The target is bacterial lactoylglutathione lyase.

Target sequence: MAQYMHLGVPVKTPQPNEVYSPEMKLFLTDPKDHPYQYECLRFEPDSQMPEDLKNYPHVAYKVEDLEGELAKCEKIVLPATPVDEKTKIAFAWRDGVLFELMECKE

Starting nanobody, numbered sequentially along its chain: QVQLQESGGGLVQPGGSLRLSCAASGFTFSSYSMGWVRQAPGEGREWVSAISSIDGSTYYADSVKGRFTIARDNVKNTLYLLMDSLKSDDTAVYYCARSKYNGFLSGTGHFYWGQGTQVTVSS

Backbone model:
Amino acid sequence: MAQYMHLGVPVKTPQPNEVYSPEMKLFLTDPKDHPYQYECLRFEPDSQMPEDLKNYPHVAYKVEDLEGELAKCEKIVLPATPVDEKTKIAFAWRDGVLFELMECKE
Amino acid sequence: QVQLQESGGGLVQPGGSLRLSCAASGFTFSSYSMGWVRQAPGEGREWVSAISSIDGSTYYADSVKGRFTIARDNVKNTLYLLMDSLKSDDTAVYYCARSKYNGFLSGTGHFYWGQGTQVTVSS
């Protein structure tokens, strides 16, 4: 079963407790520090991240089979990308919602 | 377990210098971008500087450009912040920071921080 992780929200103004990510050229916050548990994302103008991620909120789920879930999606925004030795993520549209889908191997 | 331990803070006069260190363990240090944040009393955390794991590029907040230098030593698993020309506005607790995942935004949204080291700039 998929496990809800967080809601990501693009923002235009500096946020309390934001930290910079040089690879993605954005500032982000930890959902635990937000009263509604948002992950706020503030993109720099020259960020090369996909436009849909910059313009739309996303909902994040941990899933057991990332490729199987992506096969059900209508549009791939970011293909499955390793983010550590055990974890891959992707961003994709399904049901009119931008999903962040995460697979974490044991 | 990811562990970050800051040191090197202290009391200095305006115009002085300090070098902060952050000893890192429990992860492949060279694979992760790292940064510094600071927190003045009664305020939220302010991002200060970052260094990329990919090409070693460095990034600074406007308030510290030209005065602070971030560096990393991937052999000693240590992050540094060399602070020159310190001003009273630089008074804060300084934290070493790492995102939870290698350069990508995570749905879990965690950051790893150390305990902080106090820098006090006063005449």

All structures and binding effects described here were computed, and none were measured.

The first variant was Ser106Lys + Gly107Arg, in the binder's CDR3 loop. Ser106 had grazed target Met102, and Gly107 had grazed target Met5, His6, Glu100 and Met102. Predicted binding placed the pair below the starting design. No reliable pose emerged, so crowding by two long, positive side chains was only a possible cause.

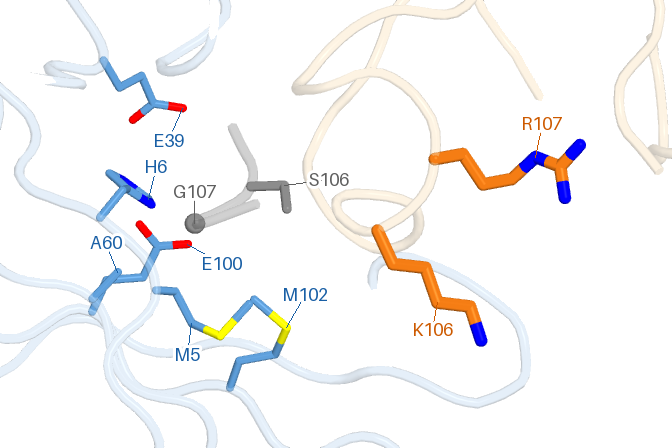
Ser106Lys + Gly107Arg on the earlier pose, with old side chains gray, new ones orange and target residues, including Glu100 and Met102, blue. Here and below, any dashes link polar atoms that lie close in one sampled model; the text goes by what most predictions agree on, which may be fewer bonds.

Ser106Glu alone put an acid in place of the serine beside target Met102. When it went into the binder, predicted affinity held, and the starting design was retained. The glutamate found no lasting partner, which probably explained its lack of effect.

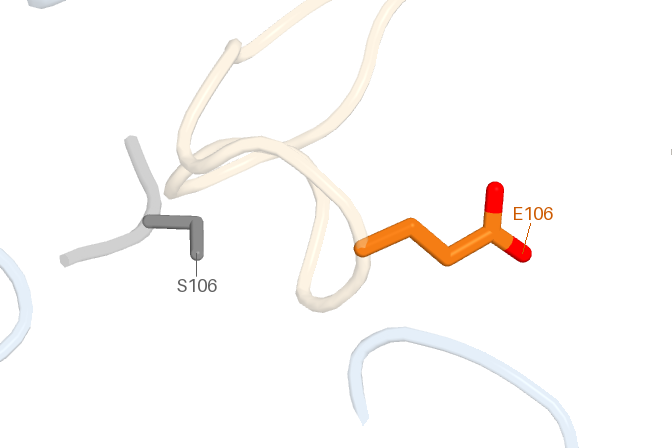
Ser106Glu, with no target residue near enough to draw.

Ile51Lys + Gly107Asn replaced a CDR2 isoleucine that brushed target Pro22 and the glycine near target His6 and Glu100. Modelled binding went down. The variant could not be placed with confidence, leaving no contacts to explain the loss.

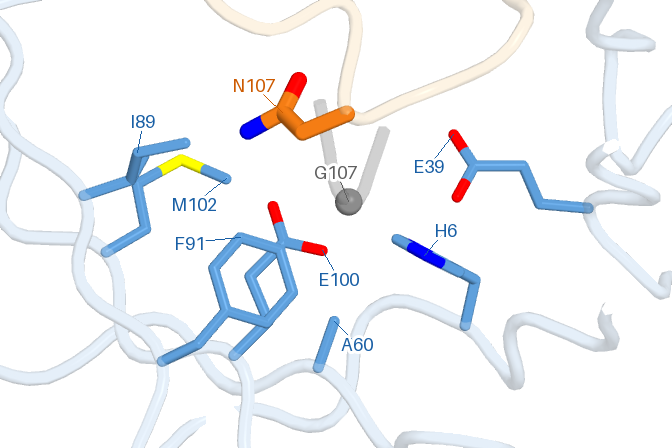
Gly107Asn on the earlier pose, near target His6, Glu39 and Glu100.

Gly107Arg + Phe111Arg changed that glycine again, along with a CDR3 phenylalanine resting on target Val19, Leu28 and Thr29. Introducing both gave looser predicted binding. The pose was again uncertain. Position 107 may have needed glycine's small size, although it was never changed alone.

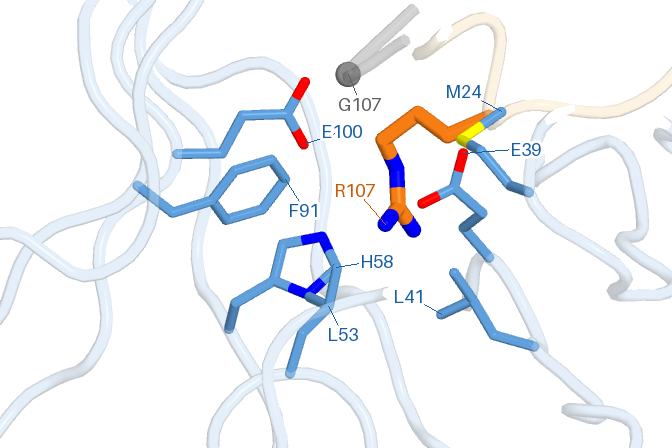
Gly107Arg on the earlier pose, near target Glu39, His58 and Phe91.

Tyr59His + Thr108Arg altered a CDR2 tyrosine lying against target Tyr20 and Pro22 and a CDR3 threonine skimming target Met5, His6, Pro31 and Met102. With both in place, computed binding rose, and this became the best design so far. His59 kept the tyrosine's partners, Arg108 leaned on target Met5, and binder His110 gained a hydrogen bond to target Glu39. Arginine's longer reach may have helped, but this variant could not separate the two swaps.

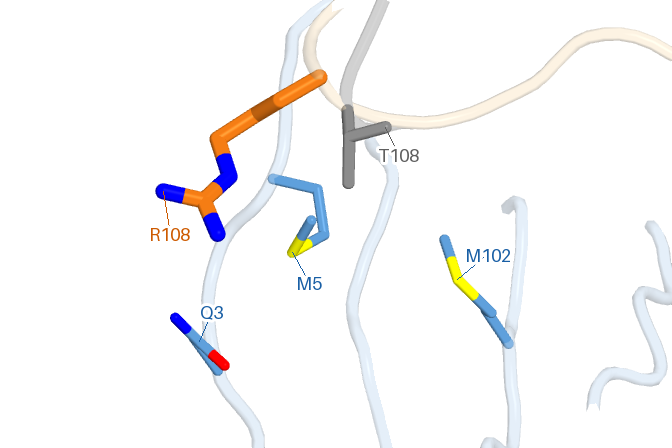
Thr108Arg beside target Gln3, Met5 and Met102.

Ile51Trp + Ser106Trp enlarged the isoleucine near target Pro22 and the serine, which now hydrogen-bonded to target Glu100. Recognition of the target was predicted to deteriorate. Trp51 made no steady contact, while Trp106 settled against target Met24, Met49, Ile89 and Phe91. The binder shifted, gaining a salt bridge from Arg108 to target Glu100 but losing contacts with target Met5, Glu23 and Met24 elsewhere. The new packing apparently did not repay the disturbance.

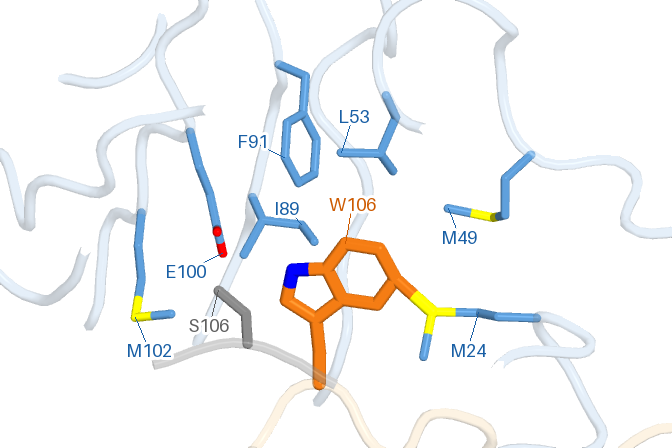
Ser106Trp among target Met24, Met49, Ile89 and Phe91.

Tyr101Ile + Phe111Tyr changed two CDR3 rings, the first against target Val83, Asp84 and Thr87, the second against target Val19. The calculation placed the variant below the best design so far. Tyr111 still met Val19, but Ile101 made only glancing contacts, and the shifted binder lost the backbone hydrogen bond between its Asn102 and target Val83. A weaker hold on that strand was the likely cost.

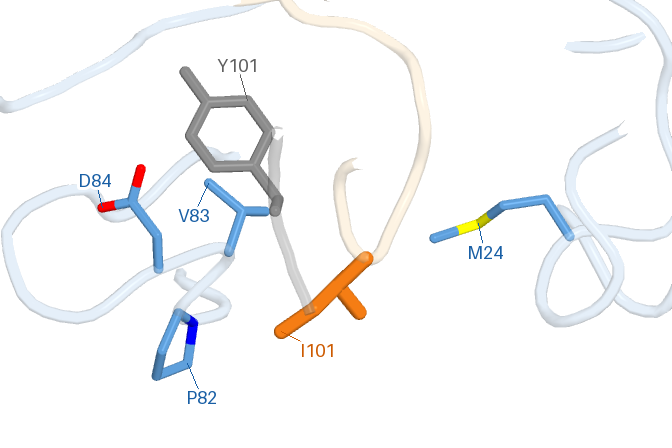
Tyr101Ile near target Met24, Val83 and Asp84.

Ser106Gln + Phe111Ser removed the serine bonded to target Glu100 and the ring covering target Val19. When these entered the binder, expected affinity fell. The pose moved, Gln106 only brushed Val19, and Ser111 had no stable partner. Binder Arg108 traded target Met5 for a hydrogen bond to His6, and binder His110 let go of Glu39. Lost packing and lost hydrogen bonds may both have mattered.

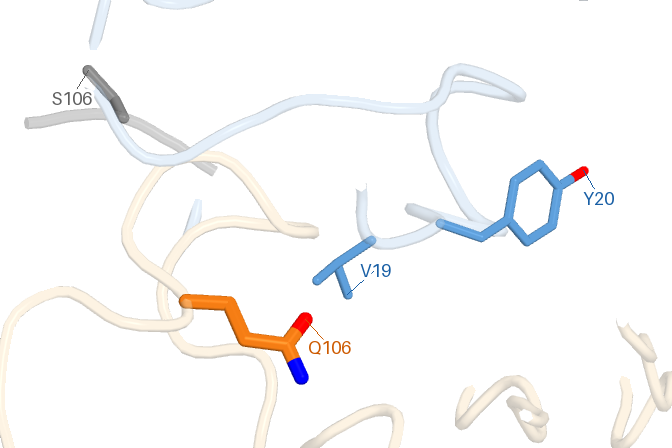
Ser106Gln near target Val19 and Tyr20.

Ser53Lys replaced a CDR2 serine that hydrogen-bonded to target Glu23 through both backbone and side chain. Predicted binding stayed about level, and the swap was not kept. The lysine scarcely reached Glu23, and binder Asn102 lost its bond to target Val83. Attraction between opposite charges may have compensated, but the contacts did not explain the tie.

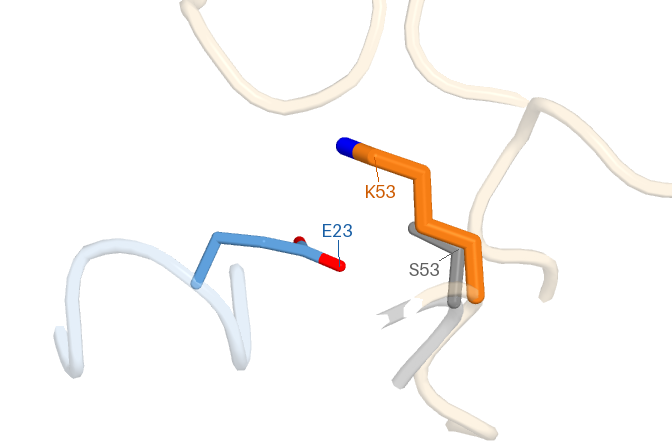
Ser53Lys beside target Glu23.

Ser99Tyr + Asn102His changed a CDR3 serine with no regular partner and the asparagine whose backbone paired with target Val83. Introducing them gave tighter modelled binding, and both were carried forward. Tyr99 lay against target Tyr20 and Pro22 and hydrogen-bonded to the Tyr20 backbone. His102 preserved the backbone pairing and added packing against Val83 and Asp84. Elsewhere, hydrogen bonds formed to target Glu23, Glu39 and Glu85, while framework residues Arg45 and Trp47 gave up contacts. The two rings plausibly filled space that the smaller residues had left open.

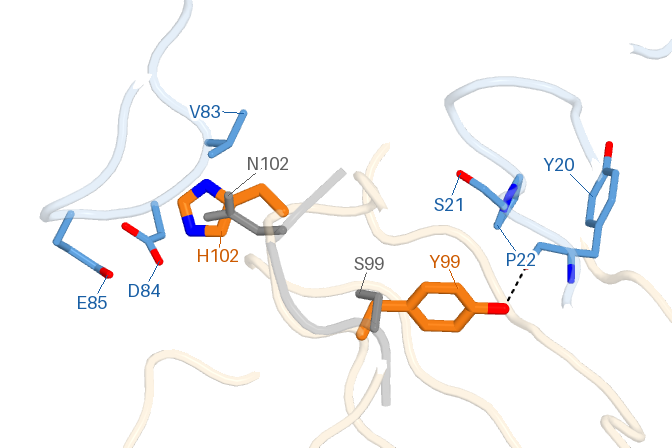
Ser99Tyr + Asn102His with target Tyr20, Pro22, Val83 and Asp84.

Ser53Asn + Phe104Ala altered the serine bonded to target Glu23 and a CDR3 phenylalanine nestled among target Met24, Val83, Ile89 and Phe91. With these in place, predicted binding fell. Asn53 only grazed Glu23, and Ala104 only grazed target Met24 and Leu28. A methyl group probably could not cover this hydrophobic patch, though lost hydrogen bonds to Glu23 may also have counted.

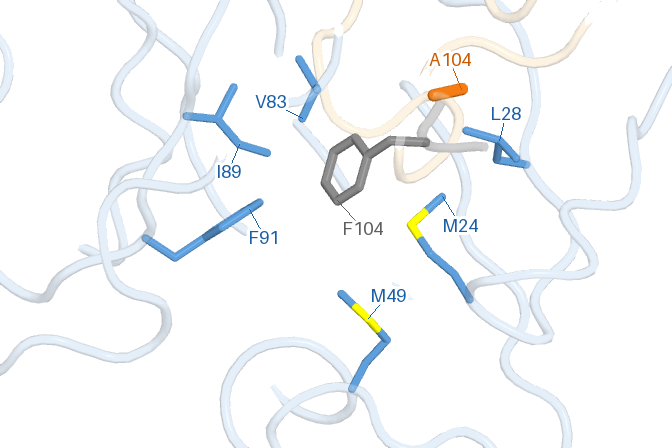
Phe104Ala facing target Met24, Val83, Ile89 and Phe91.

Phe104Ser + Arg108Pro removed the same ring and the arginine, which by then rested on target Pro31. Recognition was expected to worsen. Ser104 retained only Val83, Pro108 hardly met target Met5, and the backbone of binder Gly107 lost its bond to target Glu39. A small polar residue seemed ill suited to the greasy patch, and proline may have constrained the loop.

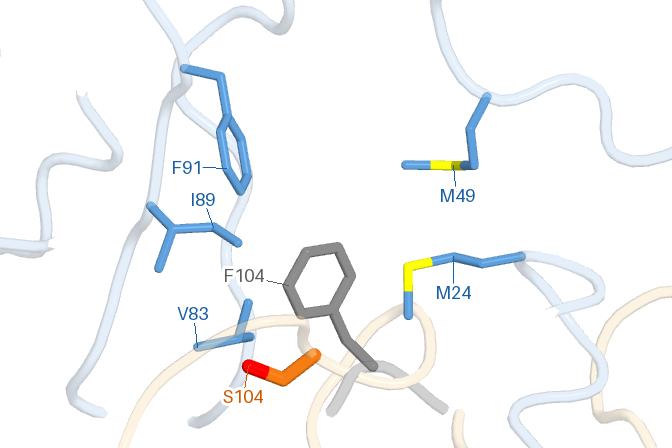
Phe104Ser facing target Met24, Val83, Ile89 and Phe91.

His59Phe + Phe104Tyr exchanged rings at two sites, one against target Tyr20 and Pro22 and one in the hydrophobic patch. The prediction ranked the pair below the best design so far. Phe59 kept both partners, but Tyr104 lay on target Thr81 and Val83, having left Met24, Ile89 and Phe91. Its hydroxyl may have been costly to bury, although Phe59 could have shared the blame.

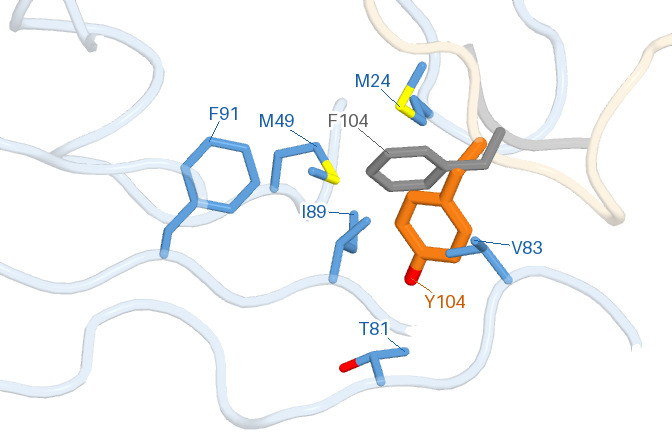
Phe104Tyr with target Met24, Thr81, Val83 and Phe91.

Tyr101Arg replaced the tyrosine then touching target Val83, Asp84, Thr87 and Met102. When it went into the binder, computed affinity rose, making this the best design so far. Arg101 lay against Val83 and formed a backbone-to-backbone hydrogen bond with it. Binder Lys100 also met Val83, and binder Arg98 gained a salt bridge to target Glu85, although some hydrogen bonds to Glu23 and Glu85 disappeared. Added positive charge plausibly suited this acidic stretch of the target.

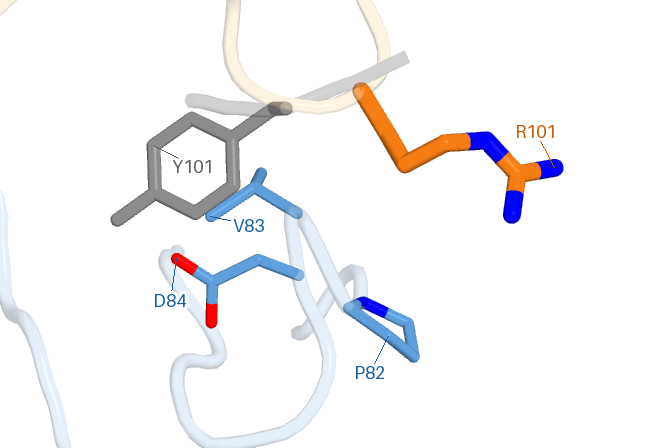
Tyr101Arg alongside target Pro82, Val83 and Asp84.

His59Tyr restored the original residue where histidine now touched only target Tyr20. Predicted binding went down. The tyrosine reached both Tyr20 and Pro22, while binder Ser33 lost its packing against target Glu23. This single swap showed a preference for histidine here, but the contacts offered no clear reason.

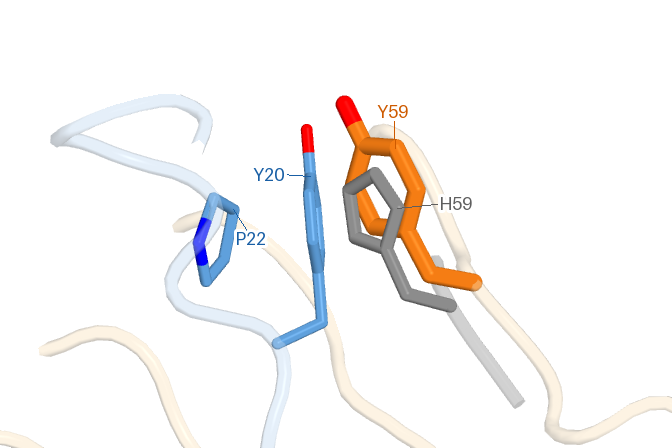
His59Tyr against target Tyr20 and Pro22.

Arg98Lys shortened the CDR3 residue that formed the salt bridge to target Glu85. Introducing it gave looser binding in the model. Lysine only skimmed target Asp84 and Glu85, suggesting that the bridge needed arginine's reach and broad guanidinium group as well as its charge.

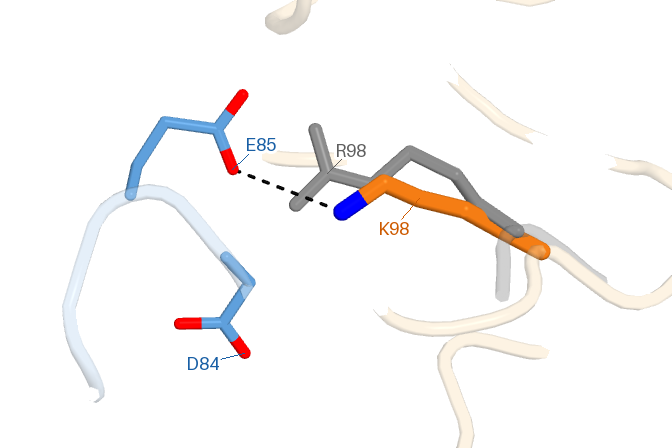
Arg98Lys near target Asp84 and Glu85.

Ser52Trp replaced a small CDR2 residue sitting against target Pro22. With it in place, predicted binding fell sharply. The tryptophan contacted target Pro22 and Glu23, but binder Ser33 and Ile54 both lost their packing against Glu23. The bulky ring probably crowded its neighbours away from this target loop.

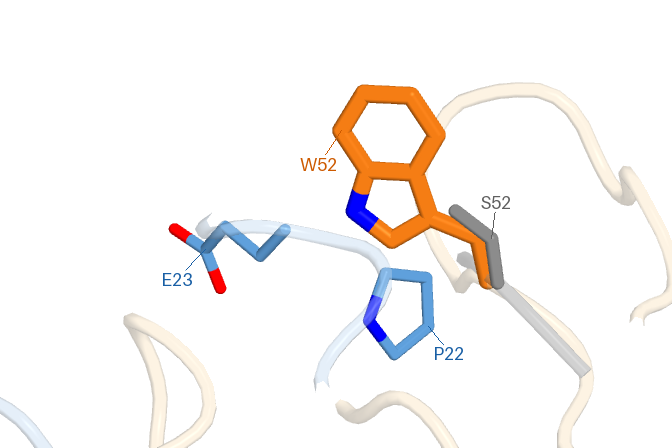
Ser52Trp against target Pro22 and Glu23.

Arg98Tyr + Arg101Leu removed the arginines that held target Glu85 and Val83, respectively. Recognition was predicted to deteriorate greatly. The binder adopted a different pose, with Tyr98 lacking a steady partner and Leu101 resting on target Met24. Together, the arginines appeared to have anchored CDR3 along the acidic stretch.

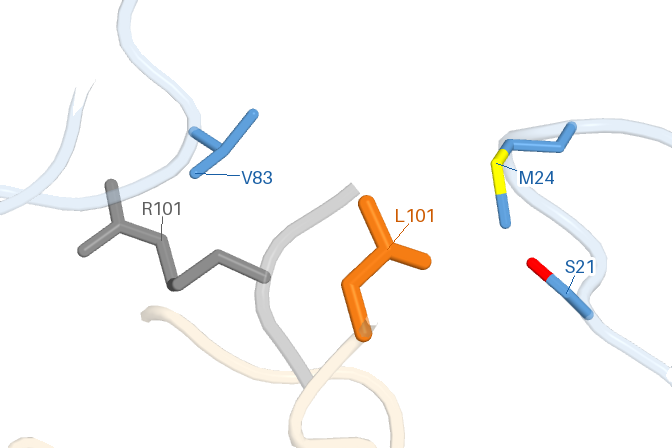
Arg101Leu near target Ser21, Met24 and Val83.

The best design overall carried Tyr59His + Ser99Tyr + Tyr101Arg + Asn102His + Thr108Arg. It had a confidently modelled interface and was predicted to bind far better than the start.

Final sequence: QVQLQESGGGLVQPGGSLRLSCAASGFTFSSYSMGWVRQAPGEGREWVSAISSIDGSTHYADSVKGRFTIARDNVKNTLYLLMDSLKSDDTAVYYCARYKRHGFLSGRGHFYWGQGTQVTVSS

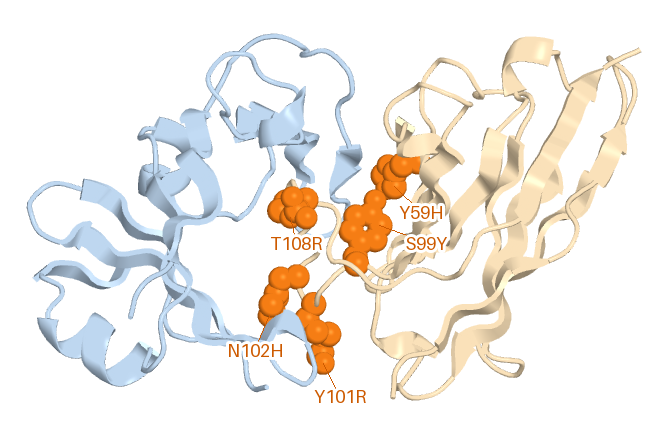
The final complex, with the target pale blue, the binder pale orange and side chains that differ from the start as orange spheres.

The predictions favored an interface carried mainly by CDR3. Along target Val83 to Glu85, they preferred arginine at binder positions 98 and 101, supplying a salt bridge and a backbone pairing. For the hydrophobic patch of target Met24, Met49, Ile89 and Phe91, they favored designs that kept the nonpolar ring of Phe104. Around target Tyr20 to Glu23, they preferred histidine at binder position 59, a small residue at 52 and tyrosine at 99, the last tested only together with His102.

The changes to avoid, by these predictions, were bulk at binder position 52 and loss of the arginines at 98 and 101. Variants replacing binder Ile51, Gly107 or Phe111 also fared worse, though always alongside another swap. Extra contacts from a large side chain did not improve predicted binding when they came with a shifted pose.